Design review of a minibinder against bacterial flavodoxin

The binder covers a surface of flavodoxin made largely of loops, with aromatic and threonine side chains set among many acidic ones and short stretches of strand and helix alongside. The binder has 78 residues and meets this surface with its first, third and fourth helices and its C-terminal tail. Nothing here was measured: the structures and all effects on binding are a model's predictions.

Target sequence: MKTIIIYGTTTGNTEDVAKLIGQEIEDSEVVDVSSFEFDTITDYDLILLGSATFGFGELQDEWEEKADALDLYDISKKRVGIFGTGDQVSYPDSFAGSLSHLYNKVVESEAKIVGKTSTEGYDFEESESVVDGKFVGLVIDEDNQAQLTNKRVSDWVKQIKEEIA

Starting binder: SLALRQRLARLKVRALIRKYRRYLIESNLSEEEQEEAIERFIEELEEFKKGQDPESQAFIDRLIRILRKSPEKLTKEQ

Predicted complex (target, then binder):
């Protein structure tokens, strides 16, 4: 399954997560959203979208500039997974909210969301990225739970492969 | 429709967040000037809230509460 991993990062944490995901998927490319050519997006079967979270749940700046490009191409027959980074201790009321904005774009495109994950093992109050009791994708907290990142990524890729099989 | 109005409200709030985050990052503001910018942001949110449905109002009120508690976090990466 041909895979594109598109990340938006400012301090590098989300890029690091994107690269870890790419290491688990053999037929994958990892690309910064600022450099991605969106007119090629229909060439891929699995699309993974990742963003850092700013302030009280905002998309990373380059994603903010580029996200509307998702509306220009028909991805309704594709599977889309979402990932992002956040800090549940310092931002307990808006933890990792950036994923919700990518989620809304994907839902509008009628693509199939894969890789929704449990909130078990996190400690926060509110997140816009929780829908029907689950995160809409993979949430990584490098500041407070870095020791869990590798397992969370590996389990997520396994889960996605099972969902698309 | 209500769903469309709620989406438009979220888009407007996001535009305000980007406006003030950019202003705070790119300006060389004194501490007092930063506080004034946060108060203007809250004031715009309060004014915009007046025309919104109850759920959008609750969302905006939560944002205002967070801004008053920890305004310095507006410009930071989580």
């Amino acid at each position: 399954m041909k895979t594109i991993i598109i990340y938006g990062t400012t301090t590098g944490n989300t890029e690091d997560v994107a690269k870890l995901i790419g290491q688990e998927i053999e037929d994958s490319e990892v690309v910064d959203v600022s450099s991605f050519e969106f007119d090629t997006i229909t060439d891929y079967d699995l699309i993974l979208l990742g963003s850092a979270t700013f302030g009280f749940g905002e998309l990373q700046d380059e994603w903010e500039e580029k996200a509307d490009a998702l509306d220009l191409y028909d991805i309704s027959k594709k599977r889309v997974g979402i990932f992002g980074t956040g800090d549940q201790v310092s931002y307990p009321d808006s933890f990792a909210g950036s994923l919700s904005h990518l989620y809304n774009k994907v839902v509008e495109s009628e693509a199939k969301i894969v890789g929704k994950t449990s909130t078990e093992g996190y400690d926060f109050e509110e997140s816009e990225s929780v829908v029907d009791g689950k995160f809409v994708g993979l949430v990584i907290d490098e500041d407070n739970q870095a020791q869990l990142t590798n397992k969370r990524v590996s389990d997520w890729v396994k889960q996605i492969k099972e969902e698309i099989a | 429709s209500l769903a469309l109005r709620q989406r438009l409200a979220r888009l407007k709030v996001r535009a305000l967040i980007r406006k003030y985050r950019r202003y705070l990052i790119e300006s060389n503001l004194s501490e007092e000037e930063q506080e004034e910018a946060i108060e203007r942001f809250i004031e715009e949110l309060e004014e915009f809230k007046k025309g919104q449905d109850p759920e959008s109002q609750a969302f905006i009120d939560r944002l205002i509460r967070i801004l008053r508690k920890s305004p310095e976090k507006l410009t930071k990466e989580q």

Each trial mutates the baseline, meaning the best design so far. All mutations are in the binder.

1. R10H/Q78N is predicted to impair binding. In the baseline, R10 on the first helix forms a salt bridge with target E128. Q78, the last residue of the tail, lies against target T53, G86, D87 and Y91 and hydrogen-bonds to the backbone of G55, D87, S94 and A96. The variant cannot be placed reliably on the target. Histidine is mostly uncharged and asparagine is a carbon shorter than glutamine, so either could fall short of its partners.

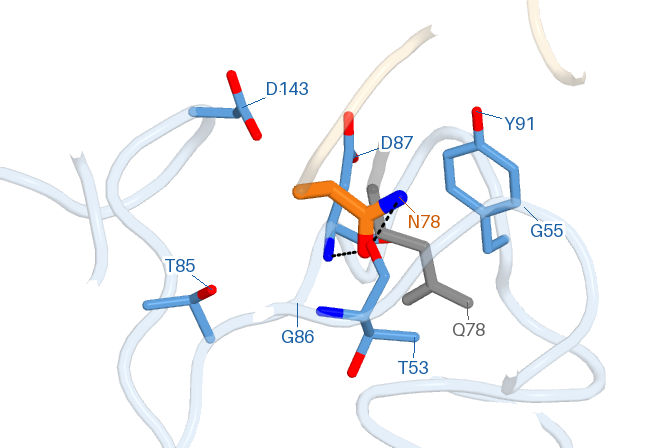
Q78N near target T53, G55, D87 and Y91, with the old side chain in gray, the new one in orange and target residues in blue. These views use one predicted model apiece and draw its polar contacts as dashes; the text goes by what most predictions agree on, which may be fewer bonds.

2. With R65K/E77F, the modelled interface deteriorates. R65 on the third helix pairs with target D93, while E77 in the tail hydrogen-bonds to target T11 and touches A52 and F54. No dependable bound structure emerges. Lysine keeps the charge at 65, so a bulky ring beside the polar threonine loop is the likelier cause, though the mutations are not separated.

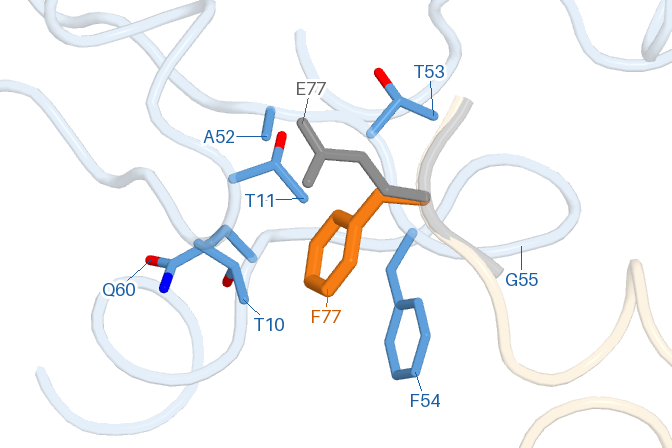
E77F beside target T10, T11, A52 and F54.

3. S70P/E77L is predicted to be strongly deleterious. S70, in the loop before the fourth helix, only grazes target F56, and the variant's binding mode is unresolved. Leucine again puts a hydrophobic group next to target T11, but proline could also distort the loop that positions the binder's last helix and tail.

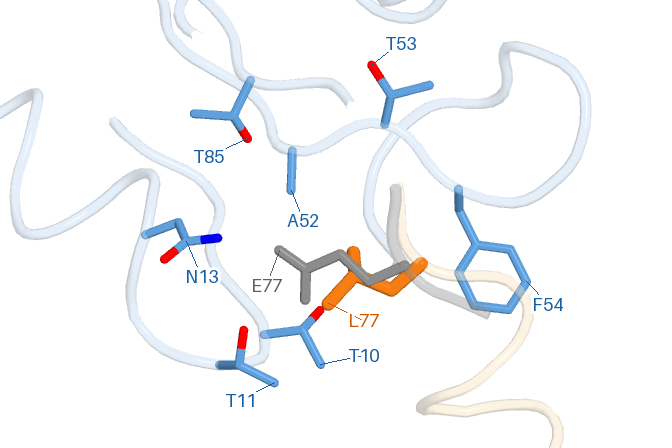
E77L beside target T10, T11, A52 and F54.

4. R21M is predicted to improve binding. This first-helix position gives up a salt bridge with target D61 and instead rests against F54 and E58. Binder I25 also reaches F54, and R18 gains a salt bridge with E58. A flexible nonpolar side chain plausibly suits the exposed F54 ring better than arginine does. The gain comes despite the loss of some other contacts, including binder R10's salt bridge with E128, and the approach of binder E26 to the like-charged D61. R21M enters the baseline.

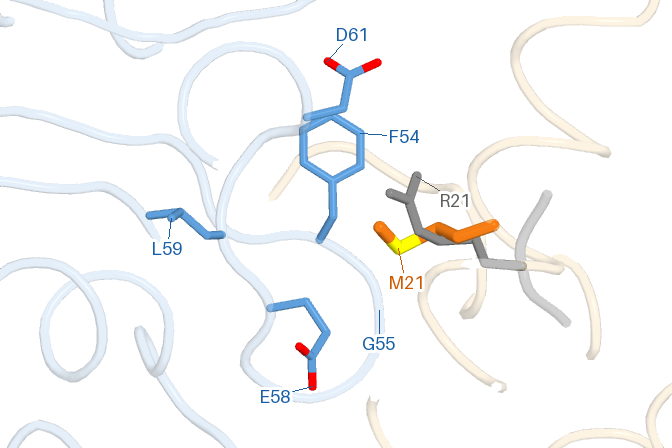
R21M near target F54, E58 and D61.

5. Q78A is expected to hurt binding severely. The baseline glutamine sits among target T53, G86, D87 and Y91 and hydrogen-bonds to the G55 backbone. Alanine can neither fill that space nor make a side-chain hydrogen bond, and the model no longer settles on a complex. As the only mutation here, it points to Q78 as an anchor.

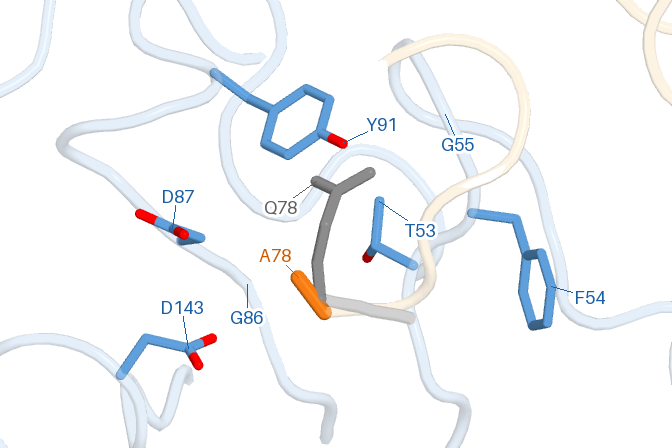
Q78A among target T53, G55, G86, D87 and Y91.

6. K73R/K76G is predicted to impair binding greatly. On the fourth helix, R73 keeps lysine's contacts with target F56, Y91 and the S90 backbone, though a main-chain hydrogen bond to Y91 goes. In the tail, K76 loses its salt bridges with target D87 and D143, leaving glycine with a backbone hydrogen bond to G55. Binder M21 and I25 also leave F54. Lost charge pairing and a looser tail are plausible causes, but R73 may contribute.

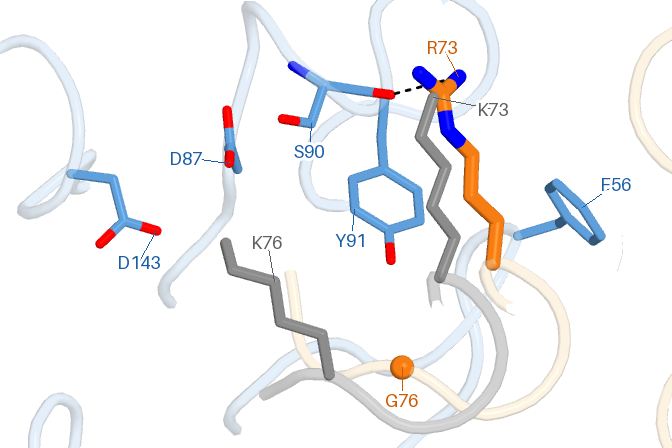
K73R and K76G near target F56, D87, Y91 and D143.

7. The modelled interface deteriorates sharply with I25Q/Q78E, and the binder's position becomes uncertain. I25Q makes a first-helix contact with target F54 polar. Q78E keeps the side chain's shape but replaces a hydrogen-bond donor with a negative charge, probably a poor match for a site bordered by backbone carbonyls and target D87. Either mutation could account for the result.

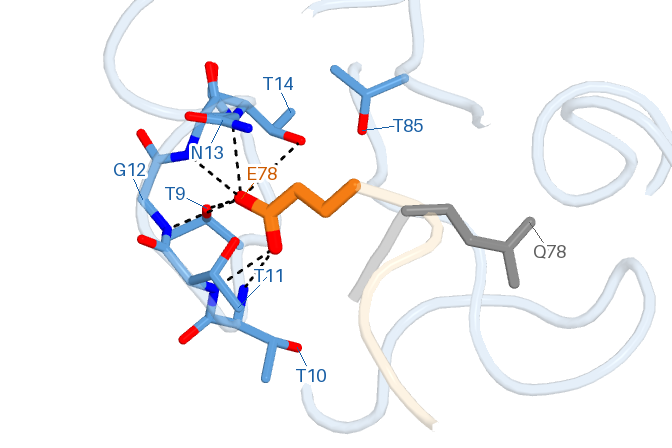
Q78E with target T9, T10, T11, N13 and T85.

8. K73R/K76N is also predicted to be highly deleterious. R73 stays with target S90 and Y91 but loses F56. N76 merely brushes target T53, F54, G55 and Y91, and the salt bridges with D87 and D143 are gone. Since asparagine does not rescue the pairing with R73, glycine's flexibility is unlikely to be the whole explanation for trial 6.

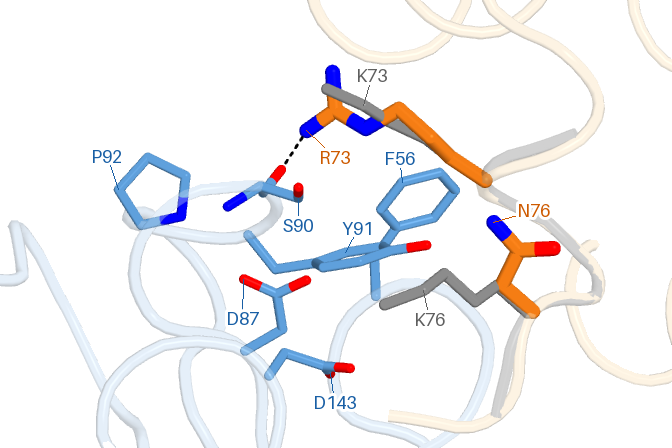
K73R and K76N near target F56, D87, Y91 and D143.

9. K76E alone is expected to hurt binding. Glutamate hydrogen-bonds to target Y91 and its backbone pairs with G55, but the salt bridges with D87 and D143 are lost. Added contacts from binder I17 to E58 and L74 to F56 do not compensate. Glycine, asparagine and glutamate all remove the positive charge, which suggests that this acidic patch favors a cation. The drop is smaller than in trials 6 and 8, hinting that K73R may carry a cost of its own.

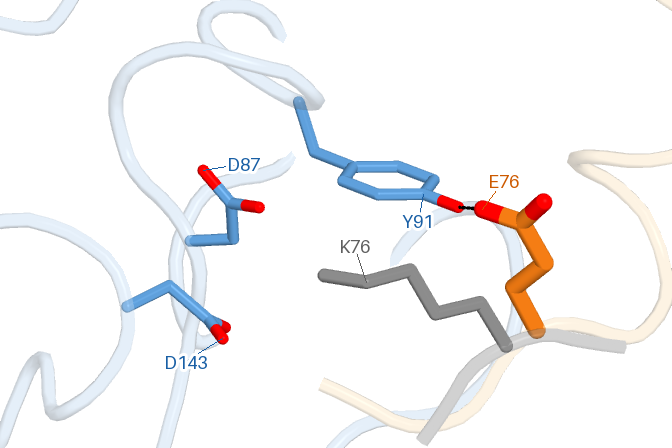
K76E near target D87, Y91 and D143.

10. R14H/E77N is predicted to be beneficial. On the first helix, R14's salt bridges with target E58 and E128 become hydrogen bonds from H14, whose ring lies against both residues and H101. N77 stays against target T11 and F54 but gives up glutamate's hydrogen bonds to T9, T10 and T11. Binder R7 gains target N104 and E108, and R10 touches E128, while M21 leaves E58 and I25 leaves F54. Histidine may fit more snugly, and asparagine removes a negative charge near an acidic target without adding hydrophobic bulk. Neither can be credited alone, and both are carried forward.

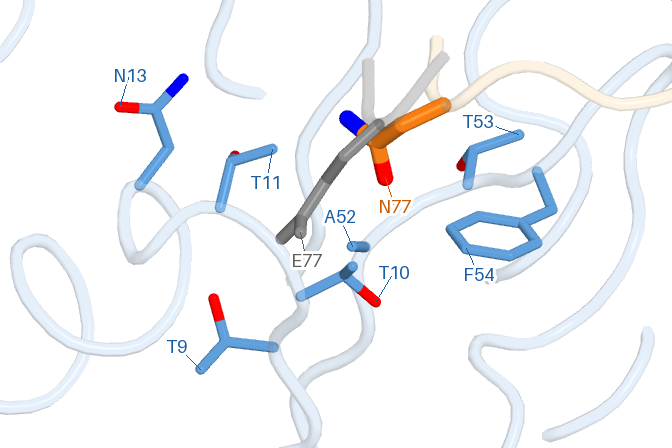
E77N beside target T9, T10, T11 and F54.

11. The modelled interface improves with I66V/K73L. V66 on the third helix keeps isoleucine's contacts with target F56 and D93. L73 still lies against target F56 and Y91, trading lysine's hydrogen bond to the S90 backbone for one from its own main chain to Y91. Binder I25 returns to F54, N77 reaches T10 and Q78 meets D87. Leucine seems a natural partner for the aromatic rings, although its share of the gain is not isolated. The baseline takes both mutations.

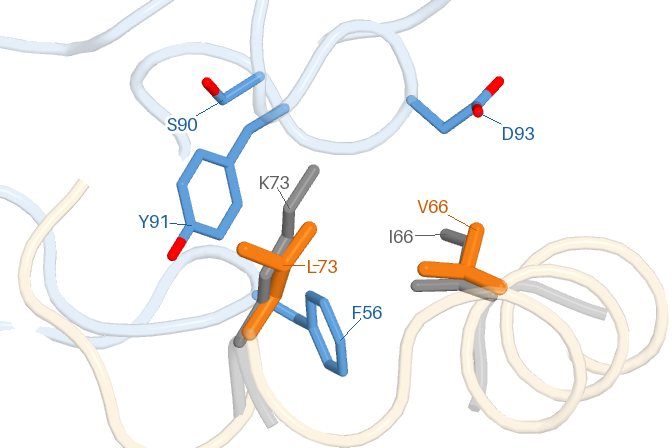
I66V and K73L near target F56, S90, Y91 and D93.

12. I17V/F59I is predicted to impair binding severely. In the baseline, I17 on the first helix rests on target E58 and F59 on the third helix rests on E128. The variant gives no trustworthy complex. These modest contacts hardly explain so large a loss; shrinking both side chains may also disturb the packing between the binder's helices.

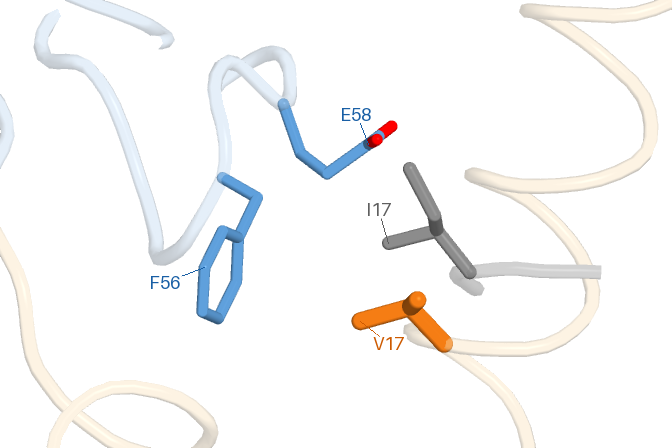
I17V near target F56 and E58.

13. R62N is predicted to be neutral. R62 on the third helix lies against target E126 without forming a salt bridge in this baseline, whereas asparagine only skims D93 and E126. Binder N77 also loses T10. The arginine appears to contribute little, and the baseline is unchanged.

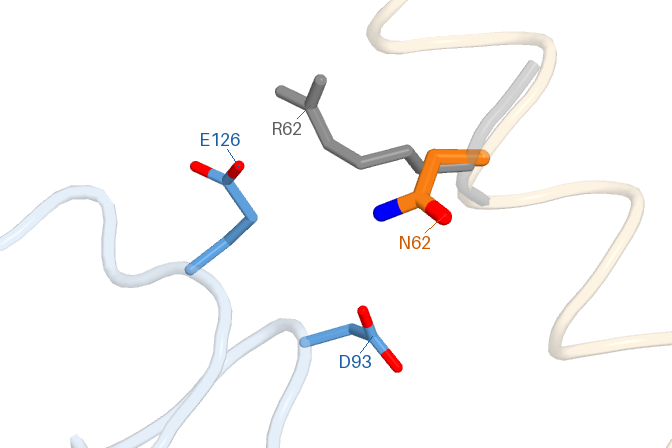
R62N near target D93 and E126.

14. R18Q/Q78I is expected to hurt binding badly. R18 on the first helix forms salt bridges with target E58 and E64, which glutamine cannot reproduce. Isoleucine at 78 lacks the amide of the baseline glutamine, a residue that hydrogen-bonds to the target backbone at G55, D87, S94 and A96. The variant's placement is unreliable. The result agrees with the other substitutions at 78, so the separate cost of R18Q is unknown.

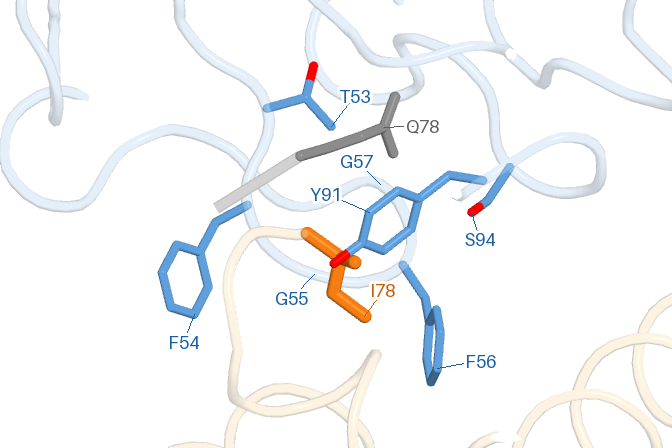
Q78I, laid onto the earlier design's pose, among target T53, G55, Y91 and S94.

15. M21V leaves predicted binding about the same. Valine keeps the contact with target F54, although binder I25 loses that ring and Q78 loses its main-chain hydrogen bond with D87. Together with trial 4, this suggests that nonpolar character matters more than length at 21. The baseline keeps methionine.

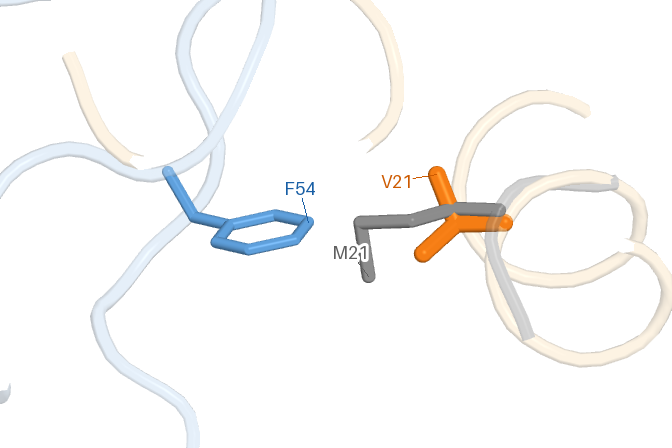
M21V beside target F54.

The best design comes from trial 11 and carries R14H/R21M/I66V/K73L/E77N. It is predicted to bind far better than the starting design, and its interface is modelled with confidence.

Final binder: SLALRQRLARLKVHALIRKYMRYLIESNLSEEEQEEAIERFIEELEEFKKGQDPESQAFIDRLIRVLRKSPELLTKNQ

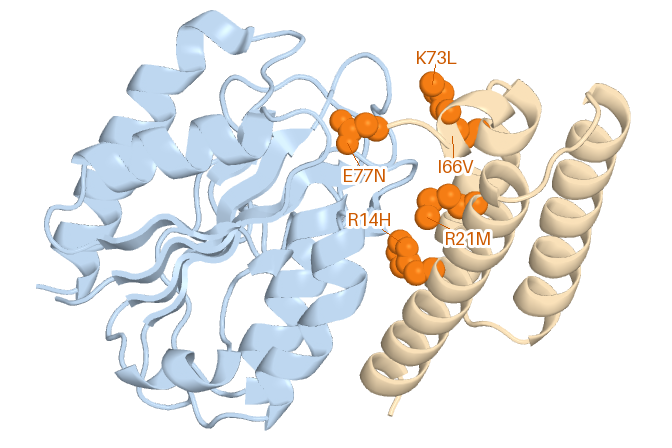
The final complex, with the target in pale blue, the binder in pale orange and the side chains that differ from the start as orange spheres.

The predictions favor a binder that anchors its tail in flavodoxin's loops and covers the nearby aromatic rings with nonpolar side chains. At binder position 78 they favor glutamine, with its reach and neutral amide; every design with a shorter, acidic or hydrophobic replacement fares worse, though only alanine is tried alone. Lysine is preferred at 76, even though its salt bridges with target D87 and D143 are absent from the final model. A small, neutral, polar residue appears to suit 77, beside target T10 and T11.

Target F54 is well served by methionine or valine at binder 21, while F56 is covered by binder L63, V66, L67, L73 and L74, with L73 also meeting Y91. Along the first helix, the favored design offers R7, R10, H14 and R18 to target E108, E128, E58 and E64. Not every acid needs a salt bridge, since R62 is replaceable and position 21 does better without one. The predictions argue against changing Q78 or removing the positive charge at 76. On the weaker evidence of paired mutations, they also discourage large hydrophobic residues at 77, arginine at 73, and shrinking I17 and F59 together.